The target was a short-chain dehydrogenase from Ferroacidibacillus organovorans, possibly just one domain of the enzyme. Its binding site combined the edge of a β-strand with a neighbouring, largely hydrophobic surface of helix and loops.

Target sequence: MKALVTGANKGIGFEIARNLGKRGYDILIGARDKVRGQAAVEELAAEGLSTTYIKIDLNDFDSLHTAAKRIDSLDILVHELCSCPQ

Starting minibinder, 93 residues: HEEEEERRRRWTLIIPPNYGPGPVYITITLVDENGRSASIRVVYENGRITVSFYDENSEEGREKLEEFIEELEEIEEVESPIELILRILQILQ

The two are predicted to dock like this:
């Protein structure tokens, strides 16, 4: 089973990725910044979890197109939104 | 002048893709800080998007999703369910 968690290099997204990994998911860490994303992958891998970095930049359409081609299947996506009331 | 951000609403977006025979179904669920949810079903078939609500327990979640329905229905030319999901994220950001 494969899960994409965006914004997962820190905070709540990182904890969600850890918990999904403990449930047996192969985790795709989606982040705009490769350095921070790979660091998160290495931290989870040190815990024995199956993780891979994938670049997700919602302001860069080409990065989304590339990511869609790299992902052959996905069972769940988790994304955190932060919004103000309008 | 910038609005304070300490108590901004946080939403968890959960998309459990559902692939079956026929149209592609994607369920989008927003969960608010109180654990209430609002959900829409996105159906992609023959290059067309249809969006409908089926869980409106979060009034604020319903209103937020409603803001984007028109844009969601304008999505065209996706090559895969994953590309559709990423386009949806781009709209909702």
């Amino acid at each position: 089973m494969k899960a994409l968690v965006t914004g997962a290099n820190k905070g709540i997204g990182f904890e969600i990725a850890r918990n999904l990994g403990k449930r047996g998911y192969d985790i795709l860490i989606g982040a705009r910044d490769k350095v921070r994303g790979q660091a998160a992958v290495e931290e989870l891998a040190a815990e024995g979890l199956s993780t891979t970095y994938i670049k997700i930049d919602l302001n860069d359409f080409d990065s989304l197109h590339t990511a869609a081609k790299r992902i052959d299947s996905l069972d769940i996506l988790v994304h955190e939104l932060c919004s103000c009331p309008q | 002048h910038e609005e304070e951000e300490e108590r901004r609403r946080r939403w968890t977006l959960i998309i459990p893709p559902n692939y079956g025979p026929g149209p592609v179904y994607i369920t989008i669920t927003l969960v608010d800080e109180n654990g209430r949810s609002a959900s829409i079903r996105v159906v992609y078939e023959n290059g067309r998007i249809t969006v409908s609500f089926y869980d409106e327990n979060s009034e604020e979640g319903r209103e937020k999703l409603e803001e984007f329905i028109e844009e969601l229905e304008e999505i065209e030319e996706v090559e895969s369910p994953i590309e559709l999901i990423l386009r949806i994220l781009q709209i909702l950001q």

All structures and binding effects described here were computed, and none was measured in an experiment.

The starting binder engaged the site in two ways. Its first strand and the preceding loop ran alongside the target chain, with binder Arg9, Trp11, Leu13 and Ile15 forming backbone hydrogen bonds to target Ser83, Leu81, His79 and Leu77, respectively. Its second helix lay across the adjacent surface, which included target Leu58, Phe61, Leu64 and Ala68.

## Mutant 1: L13Y and L86G

With L13Y in the first strand and L86G in the second helix, predicted binding was weaker. Binder Leu13 had paired with and rested against target His79, while Leu86 had covered target Leu64, Ala67 and Ala68. The mutant could not be placed reliably. Tyrosine may have crowded the strand, and glycine both removes a hydrophobic side chain and tends to destabilize helices.

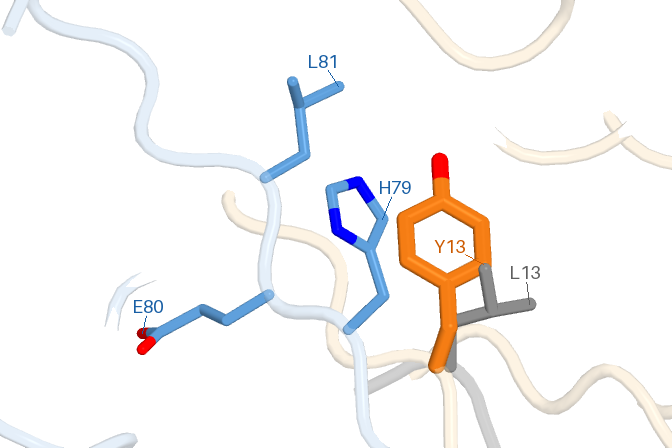
L13Y, with the old side chain gray, the new one orange, and target His79, Glu80 and Leu81 blue. Here and below, any dashes link polar atoms that lie close in one sampled model; the text goes by what most predictions agree on, which may be fewer bonds.

## Mutant 2: T12I and Y19P

The strand mutation T12I and the loop mutation Y19P left predicted binding about the same and were not kept. Binder Thr12 had only grazed target Val78, His79 and Glu80, and isoleucine still brushed the first two. Proline gave up Tyr19's faint contact with target Leu74. Neither position appeared to contribute much at this stage.

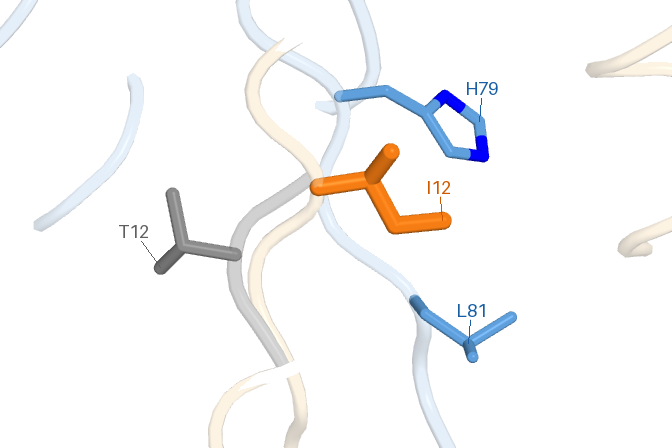
T12I beside target His79 and Leu81, with the old binder superimposed on the new pose.

## Mutant 3: R9E and I14L

Combining R9E and I14L was predicted to diminish binding. In the binder, loop residue Arg9 had bonded through its backbone to target Ser83, and strand residue Ile14 had leaned on target Ile76. No dependable pose emerged to show whether the charge reversal or the loss of a strand-favoring, β-branched side chain mattered more.

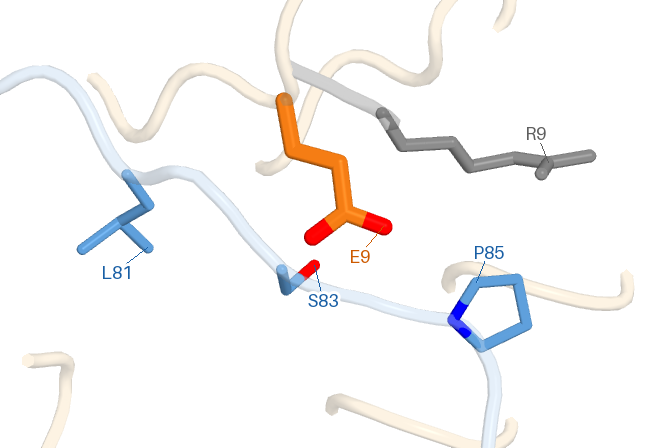
R9E near target Leu81, Ser83 and Pro85, with the mutant superimposed on the earlier pose.

## Mutant 4: I82R and L89D

The predicted effect of the helix mutations I82R and L89D was negative. Binder Ile82 had nestled against target Ala68, Ile71, Ser73 and Leu74, and Leu89 against target Leu58, Leu77 and His79. The new pose was uncertain, but burying charges on these mostly nonpolar patches would probably be costly, since charged groups must shed their water.

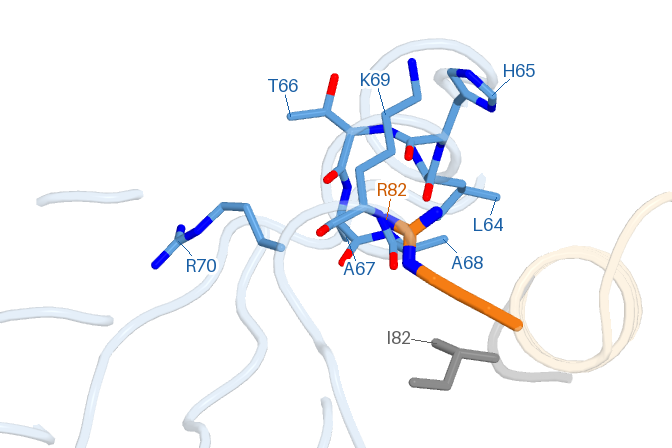
I82R near target Leu64 through Arg70, with the mutant superimposed on the earlier pose.

## Mutant 5: E3V and L89F

The modelled interface deteriorated with E3V and L89F. Binder Glu3, in the opening loop, had made no lasting contact, so the helix mutation was the likelier cause. A rigid phenyl ring may not have fitted where leucine met target Leu58, Leu77 and His79, although no trustworthy pose was available to confirm this.

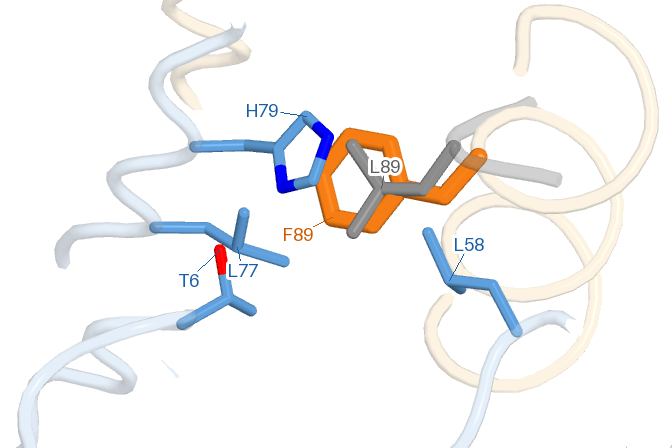
L89F among target Thr6, Leu58, Leu77 and His79.

## Mutant 6: R9G and Q93N

The loop mutations R9G and Q93N were predicted to boost binding, and this mutant replaced the starting sequence as the best design so far. Glycine lost the backbone bond to target Ser83 and only skimmed Leu81 and Cys82. At the binder's C-terminus, Gln93 had hydrogen-bonded to target Asn59 and the Leu58 backbone. The shorter asparagine bonded instead to target His79, staying against Leu58 and also touching Leu81. This may have tied the end of the helix more closely to the paired strands, though neither mutation was tested alone.

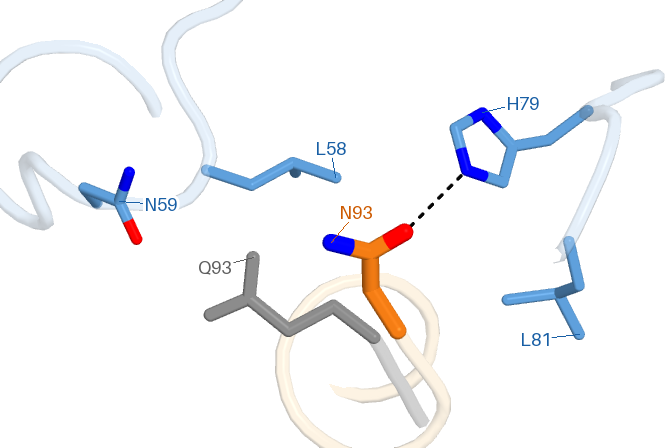
Q93N with target Leu58, Asn59, His79 and Leu81.

## Mutant 7: W11F and Q90A

Adding W11F in the loop and Q90A in the helix made predicted binding weaker. Phenylalanine still touched target Leu81 but lacked Trp11's backbone bond to it. Alanine contacted target Leu58, without Gln90's bond to that residue's backbone or its reach to Leu64. Binder Leu13 and Ile14 also lost their hold on target His79 and Ile76, suggesting that the strand pairing had loosened.

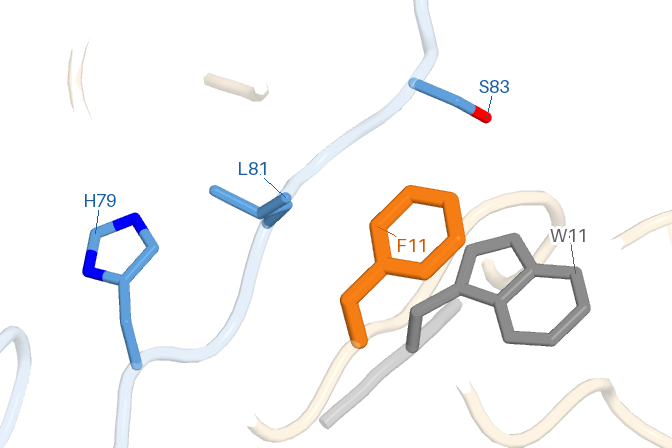
W11F alongside target His79, Leu81 and Ser83.

## Mutant 8: I85W and N93W

I85W and N93W had a strongly negative predicted effect. Ile85 in the binder helix had rested on target Leu77, while the terminal Asn93 had touched target Leu58 and Leu81 and bonded to His79. The mutant had no convincing placement. One or both indole rings may have been too large for this closely packed region.

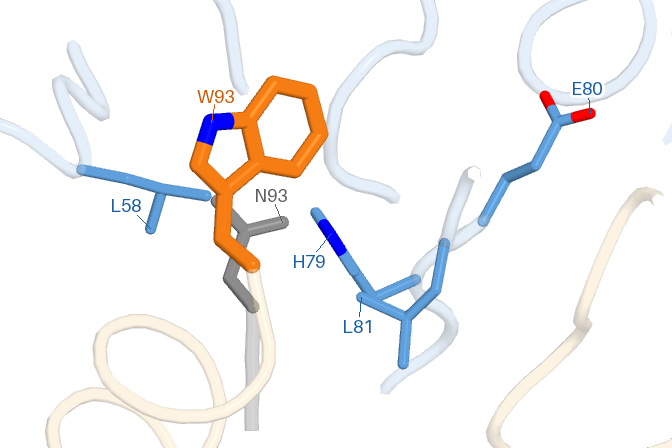
N93W near target Leu58, His79, Glu80 and Leu81.

## Mutant 9: G9D and Q90L

The modelled interface deteriorated sharply with G9D in the loop and Q90L in the helix. Aspartate found no stable partner. Leucine lay against target Leu58, Phe61 and Leu64 but could not reproduce glutamine's hydrogen bond. Although binder Tyr19 gained contact with target Leu74, Glu83 lost its bond to target His65 and Leu86 parted from target Leu64. The helix may therefore have sat less well despite the added hydrophobic contact.

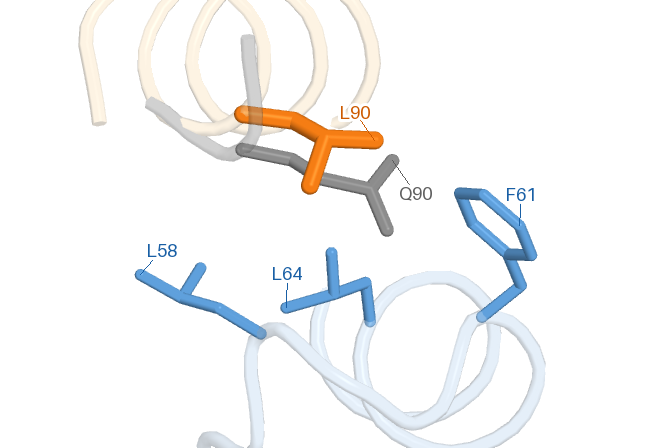
Q90L against target Leu58, Phe61 and Leu64.

## Mutant 10: R10N and E83Y

Together, R10N and E83Y were predicted to diminish binding. Arg10 in the binder loop had formed a salt bridge with target Glu80, whereas neutral asparagine merely brushed Leu81 and Cys82. On the helix, tyrosine preserved Glu83's bond to target His65 and contact with Ala68, and added packing against Leu64 and His65. The lost charge pair plausibly outweighed that gain.

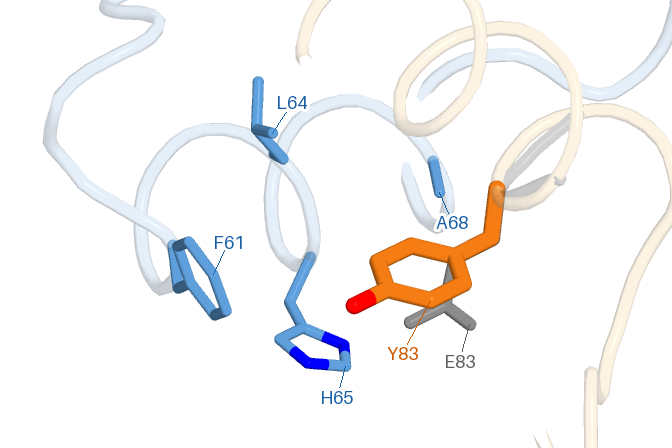
E83Y with target Phe61, Leu64, His65 and Ala68.

## Mutant 11: Q90Y and N93W

Predicted binding was much weaker with Q90Y and N93W at the binder's C-terminal end. Tyrosine covered target Leu58, Phe61 and Leu64 but dropped the bond to the Leu58 backbone. Tryptophan lay against target Leu58 and His79 and hydrogen-bonded to Asn59 instead of His79, while binder Pro17 lost contact with target Asp75. Both mutants containing N93W had now fared very poorly, which cast suspicion on that mutation without isolating it.

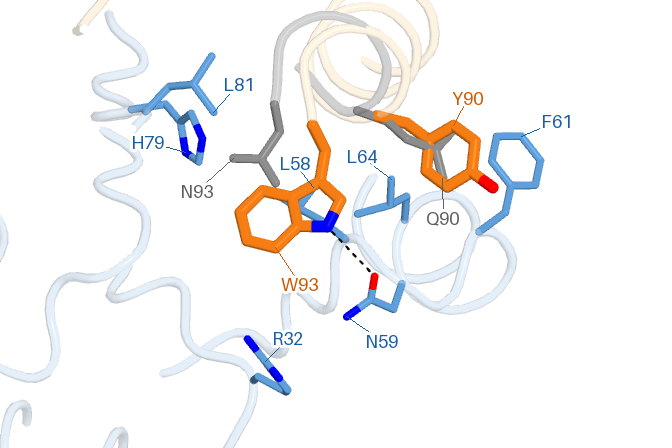
N93W and Q90Y amid target residues including Leu58, Asn59, Phe61, Leu64 and His79.

## Mutant 12: L13F and K64L

For L13F in the strand and K64L in the first helix, the predicted effect was strongly negative. Binder position 64 lost only a marginal contact with target Leu81. Phe13, however, paired with target Leu77 rather than His79, taking the partner of binder Ile15, and Trp11 lost its backbone bond to target Leu81. The strand had apparently slipped out of register. Together with L13Y, this suggested that aromatic rings suited position 13 poorly.

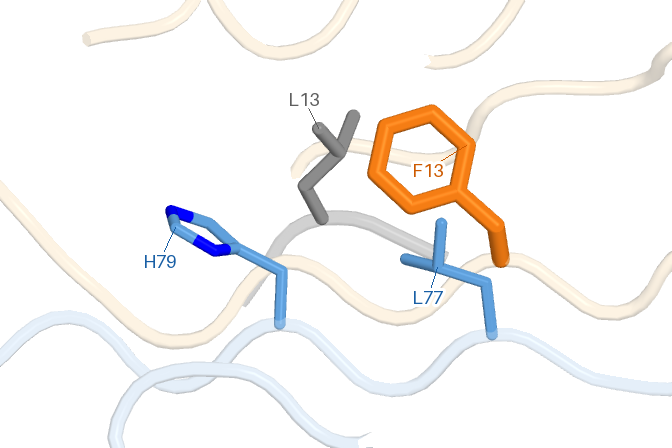
L13F beside target Leu77 and His79, with the old binder superimposed on the new pose.

## Mutant 13: P16V and N18T

The modelled interface improved greatly with the strand mutations P16V and N18T, and both were carried forward. Binder Pro16 had scarcely reached target Asp75 and Ile76, whereas valine settled against Ile76. Position 18 made no persistent contact before or after. Elsewhere, binder Thr12 gained a hydrogen bond to target Glu80, and Ile85 reached target Leu74. Proline lacks a backbone NH and often distorts strands, while β-branched valine and threonine favor them, so a more regular strand may explain these distant gains.

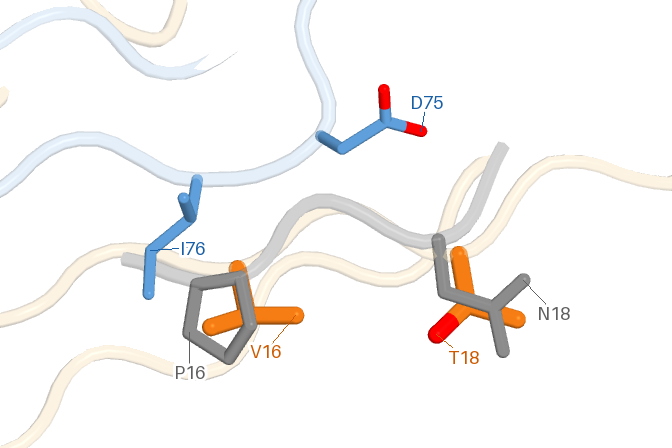
P16V and N18T with target Asp75 and Ile76.

## Mutant 14: R7Y and Q90M

R7Y and Q90M had an essentially neutral predicted effect and were not retained. In the binder loop, tyrosine grazed target Cys84, where arginine had had no regular partner. On the helix, methionine kept Gln90's contacts with target Phe61 and Leu64 but lost the bond to the Leu58 backbone, suggesting that this bond was dispensable.

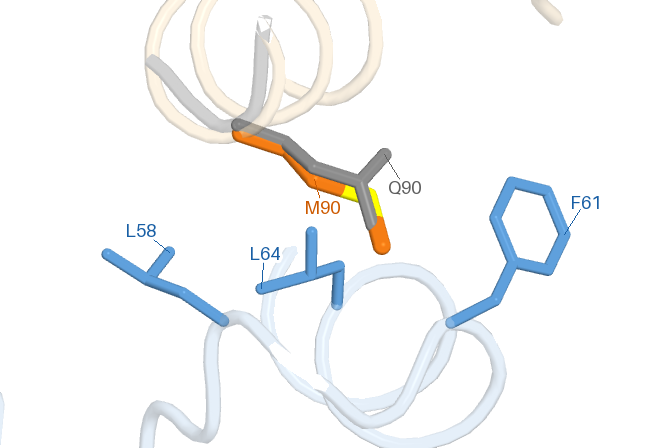
Q90M next to target Leu58, Phe61 and Leu64.

## Mutant 15: P17I and N93Q

Predicted binding became weaker with P17I in the strand and the terminal reversion N93Q. Binder Pro17 had rested on target Asp75, and isoleucine added a backbone bond to it along with contacts to Leu74 and Ile76. Glutamine, however, kept target Leu58 while losing the His79 bond, and binder Ile85 parted from target Leu74. The result was consistent with a preference for the shorter amide at position 93, though Ile17 might also have displaced the helix.

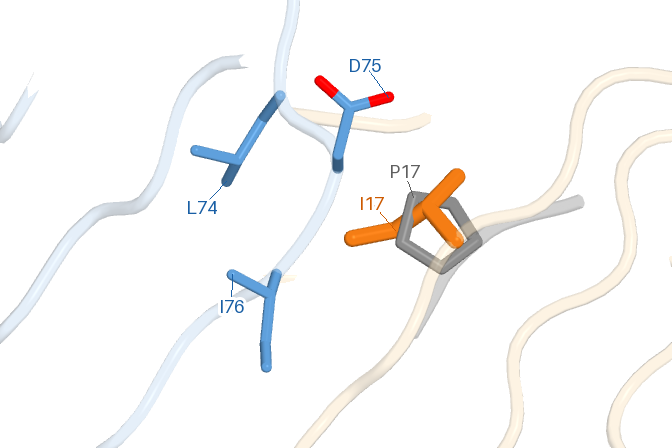
P17I along target Leu74, Asp75 and Ile76.

## Mutant 16: E83R and Q90W

With the helix mutations E83R and Q90W, predicted binding was stronger, making this the best design so far. Arginine, like glutamate before it, bonded to target His65 and touched Ala68. Tryptophan surrendered the bond to the target Leu58 backbone but spread over Leu58, Asn59 and Asp60 as well as Phe61 and Leu64. Binder Ile82 lost contact with target Ala68. The broad indole surface was a plausible source of the gain, although the charge reversal could also have helped.

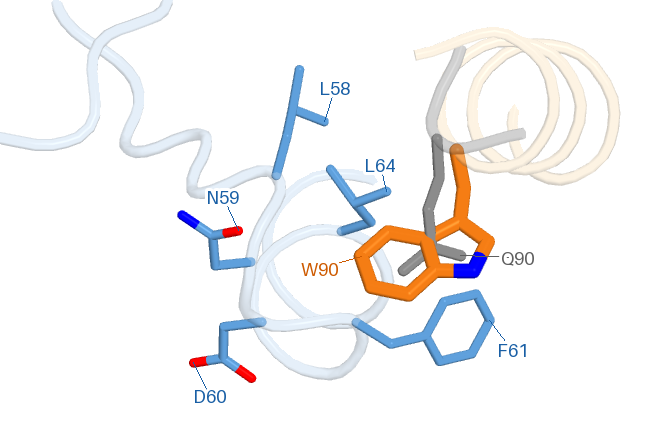
Q90W over target Leu58, Asn59, Asp60, Phe61 and Leu64.

## Mutant 17: R8L and I15W

R8L in the loop and I15W in the strand were predicted to diminish binding greatly. Leucine made fuller contact with target Ser83 than arginine had. Tryptophan, though, lay on target Leu74, abandoning both the backbone bond and the packing between binder Ile15 and target Leu77. Binder Ile85 lost target Leu74, and Asn93 switched its bond from target His79 to the Leu58 backbone. The bulky ring probably disturbed strand and helix together.

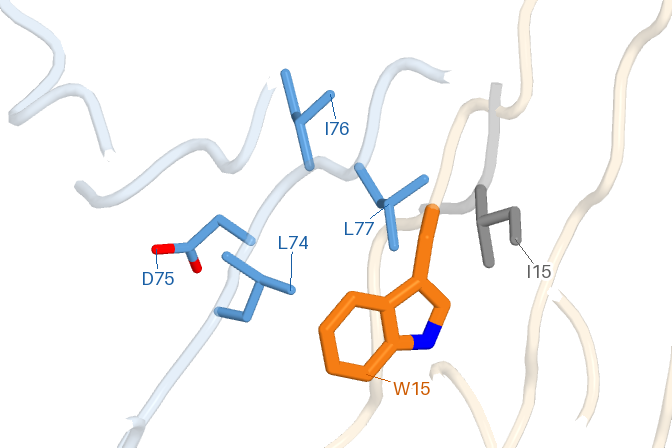
I15W near target Leu74, Asp75, Ile76 and Leu77.

## Mutant 18: Y19F and W90M

The modelled interface deteriorated after Y19F and W90M. Tyr19 in the binder loop had by now formed a hydrogen bond to the backbone of target Leu74, which phenylalanine, lacking the hydroxyl, only brushed. On the helix, methionine retained target Phe61 and Leu64 but uncovered Leu58, Asn59 and Asp60. New contacts from binder Gly9, Ile82 and Arg83 to target Ser83, Ala68 and His65, respectively, apparently did not compensate.

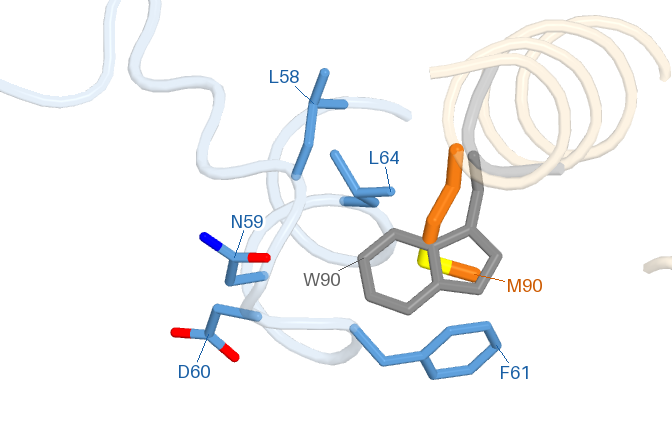
W90M with target Leu58, Asn59, Asp60, Phe61 and Leu64.

## Mutant 19: I15Q and I82T

I15Q in the strand and I82T in the helix made predicted binding far weaker. Glutamine lost the pairing with target Leu77 and only skimmed Asp75. Threonine kept just Ile71 of the target stretch from Ile71 to Leu74. Binder Arg10 took over the backbone bond to target Leu81, Trp11 moved to target Ile12 and Ile16, and Thr12 lost its bond to target Glu80. Making two hydrophobic anchors polar seemed to have let the strand shift.

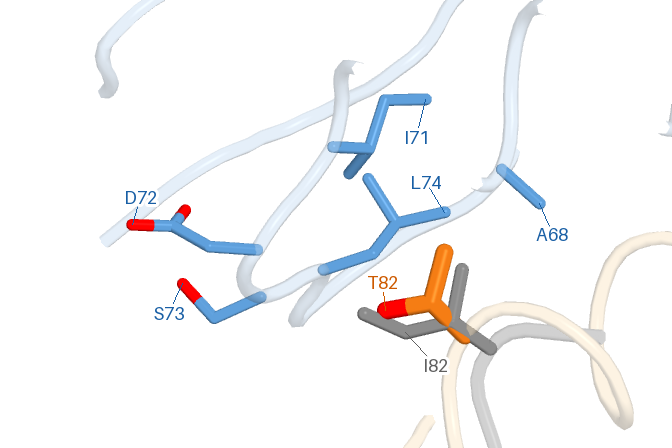
I82T among target Ala68, Ile71, Asp72, Ser73 and Leu74.

## What the predictions favored

The best design overall was mutant 16, which carried R9G, P16V, N18T, E83R, Q90W and Q93N. Its interface was modelled with confidence, and its predicted binding was much stronger than that of the starting design.

Final sequence: HEEEEERRGRWTLIIVPTYGPGPVYITITLVDENGRSASIRVVYENGRITVSFYDENSEEGREKLEEFIEELEEIEEVESPIRLILRILWILN

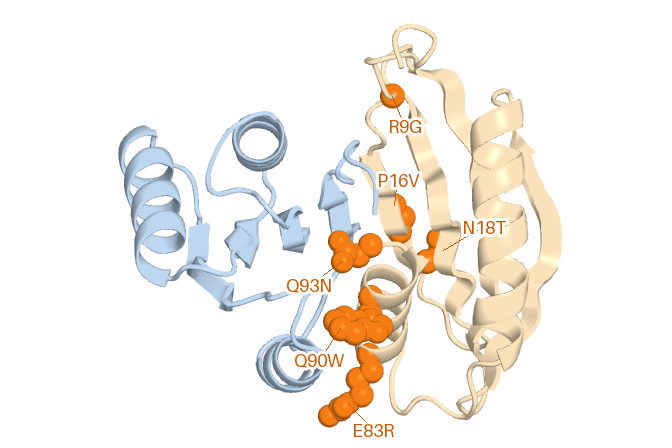
The final complex, with the target pale blue, the binder pale orange and the side chains changed from the start as orange spheres.

Because mutations came in pairs, preferences at single positions remained inferences. The predictions favored, first, a strand held in register, with binder Trp11, Leu13 and Ile15 paired to target Leu81, His79 and Leu77. Aliphatic side chains suited positions 13 and 15, and β-branched ones suited positions 14 and 16 against target Ile76. The hydroxyl-bearing Thr12 and Tyr19 added hydrogen bonds to target Glu80 and the Leu74 backbone.

They also favored a helix with a closely fitted aliphatic face, formed by binder Ile82, Ile85, Leu86 and Leu89. Around that face, the best combination was arginine at position 83 bonding to target His65, tryptophan at 90 covering the patch around target Leu58 and Phe61, and the short amide of asparagine at 93 bonding to target His79.

The predictions disfavored mutants that put charges, polar groups or glycine at the hydrophobic anchors, or aromatic rings at positions 13, 15, 85, 89 or 93. Extra local contact was generally not worth a disturbance to the strand pairing or the seating of the helix.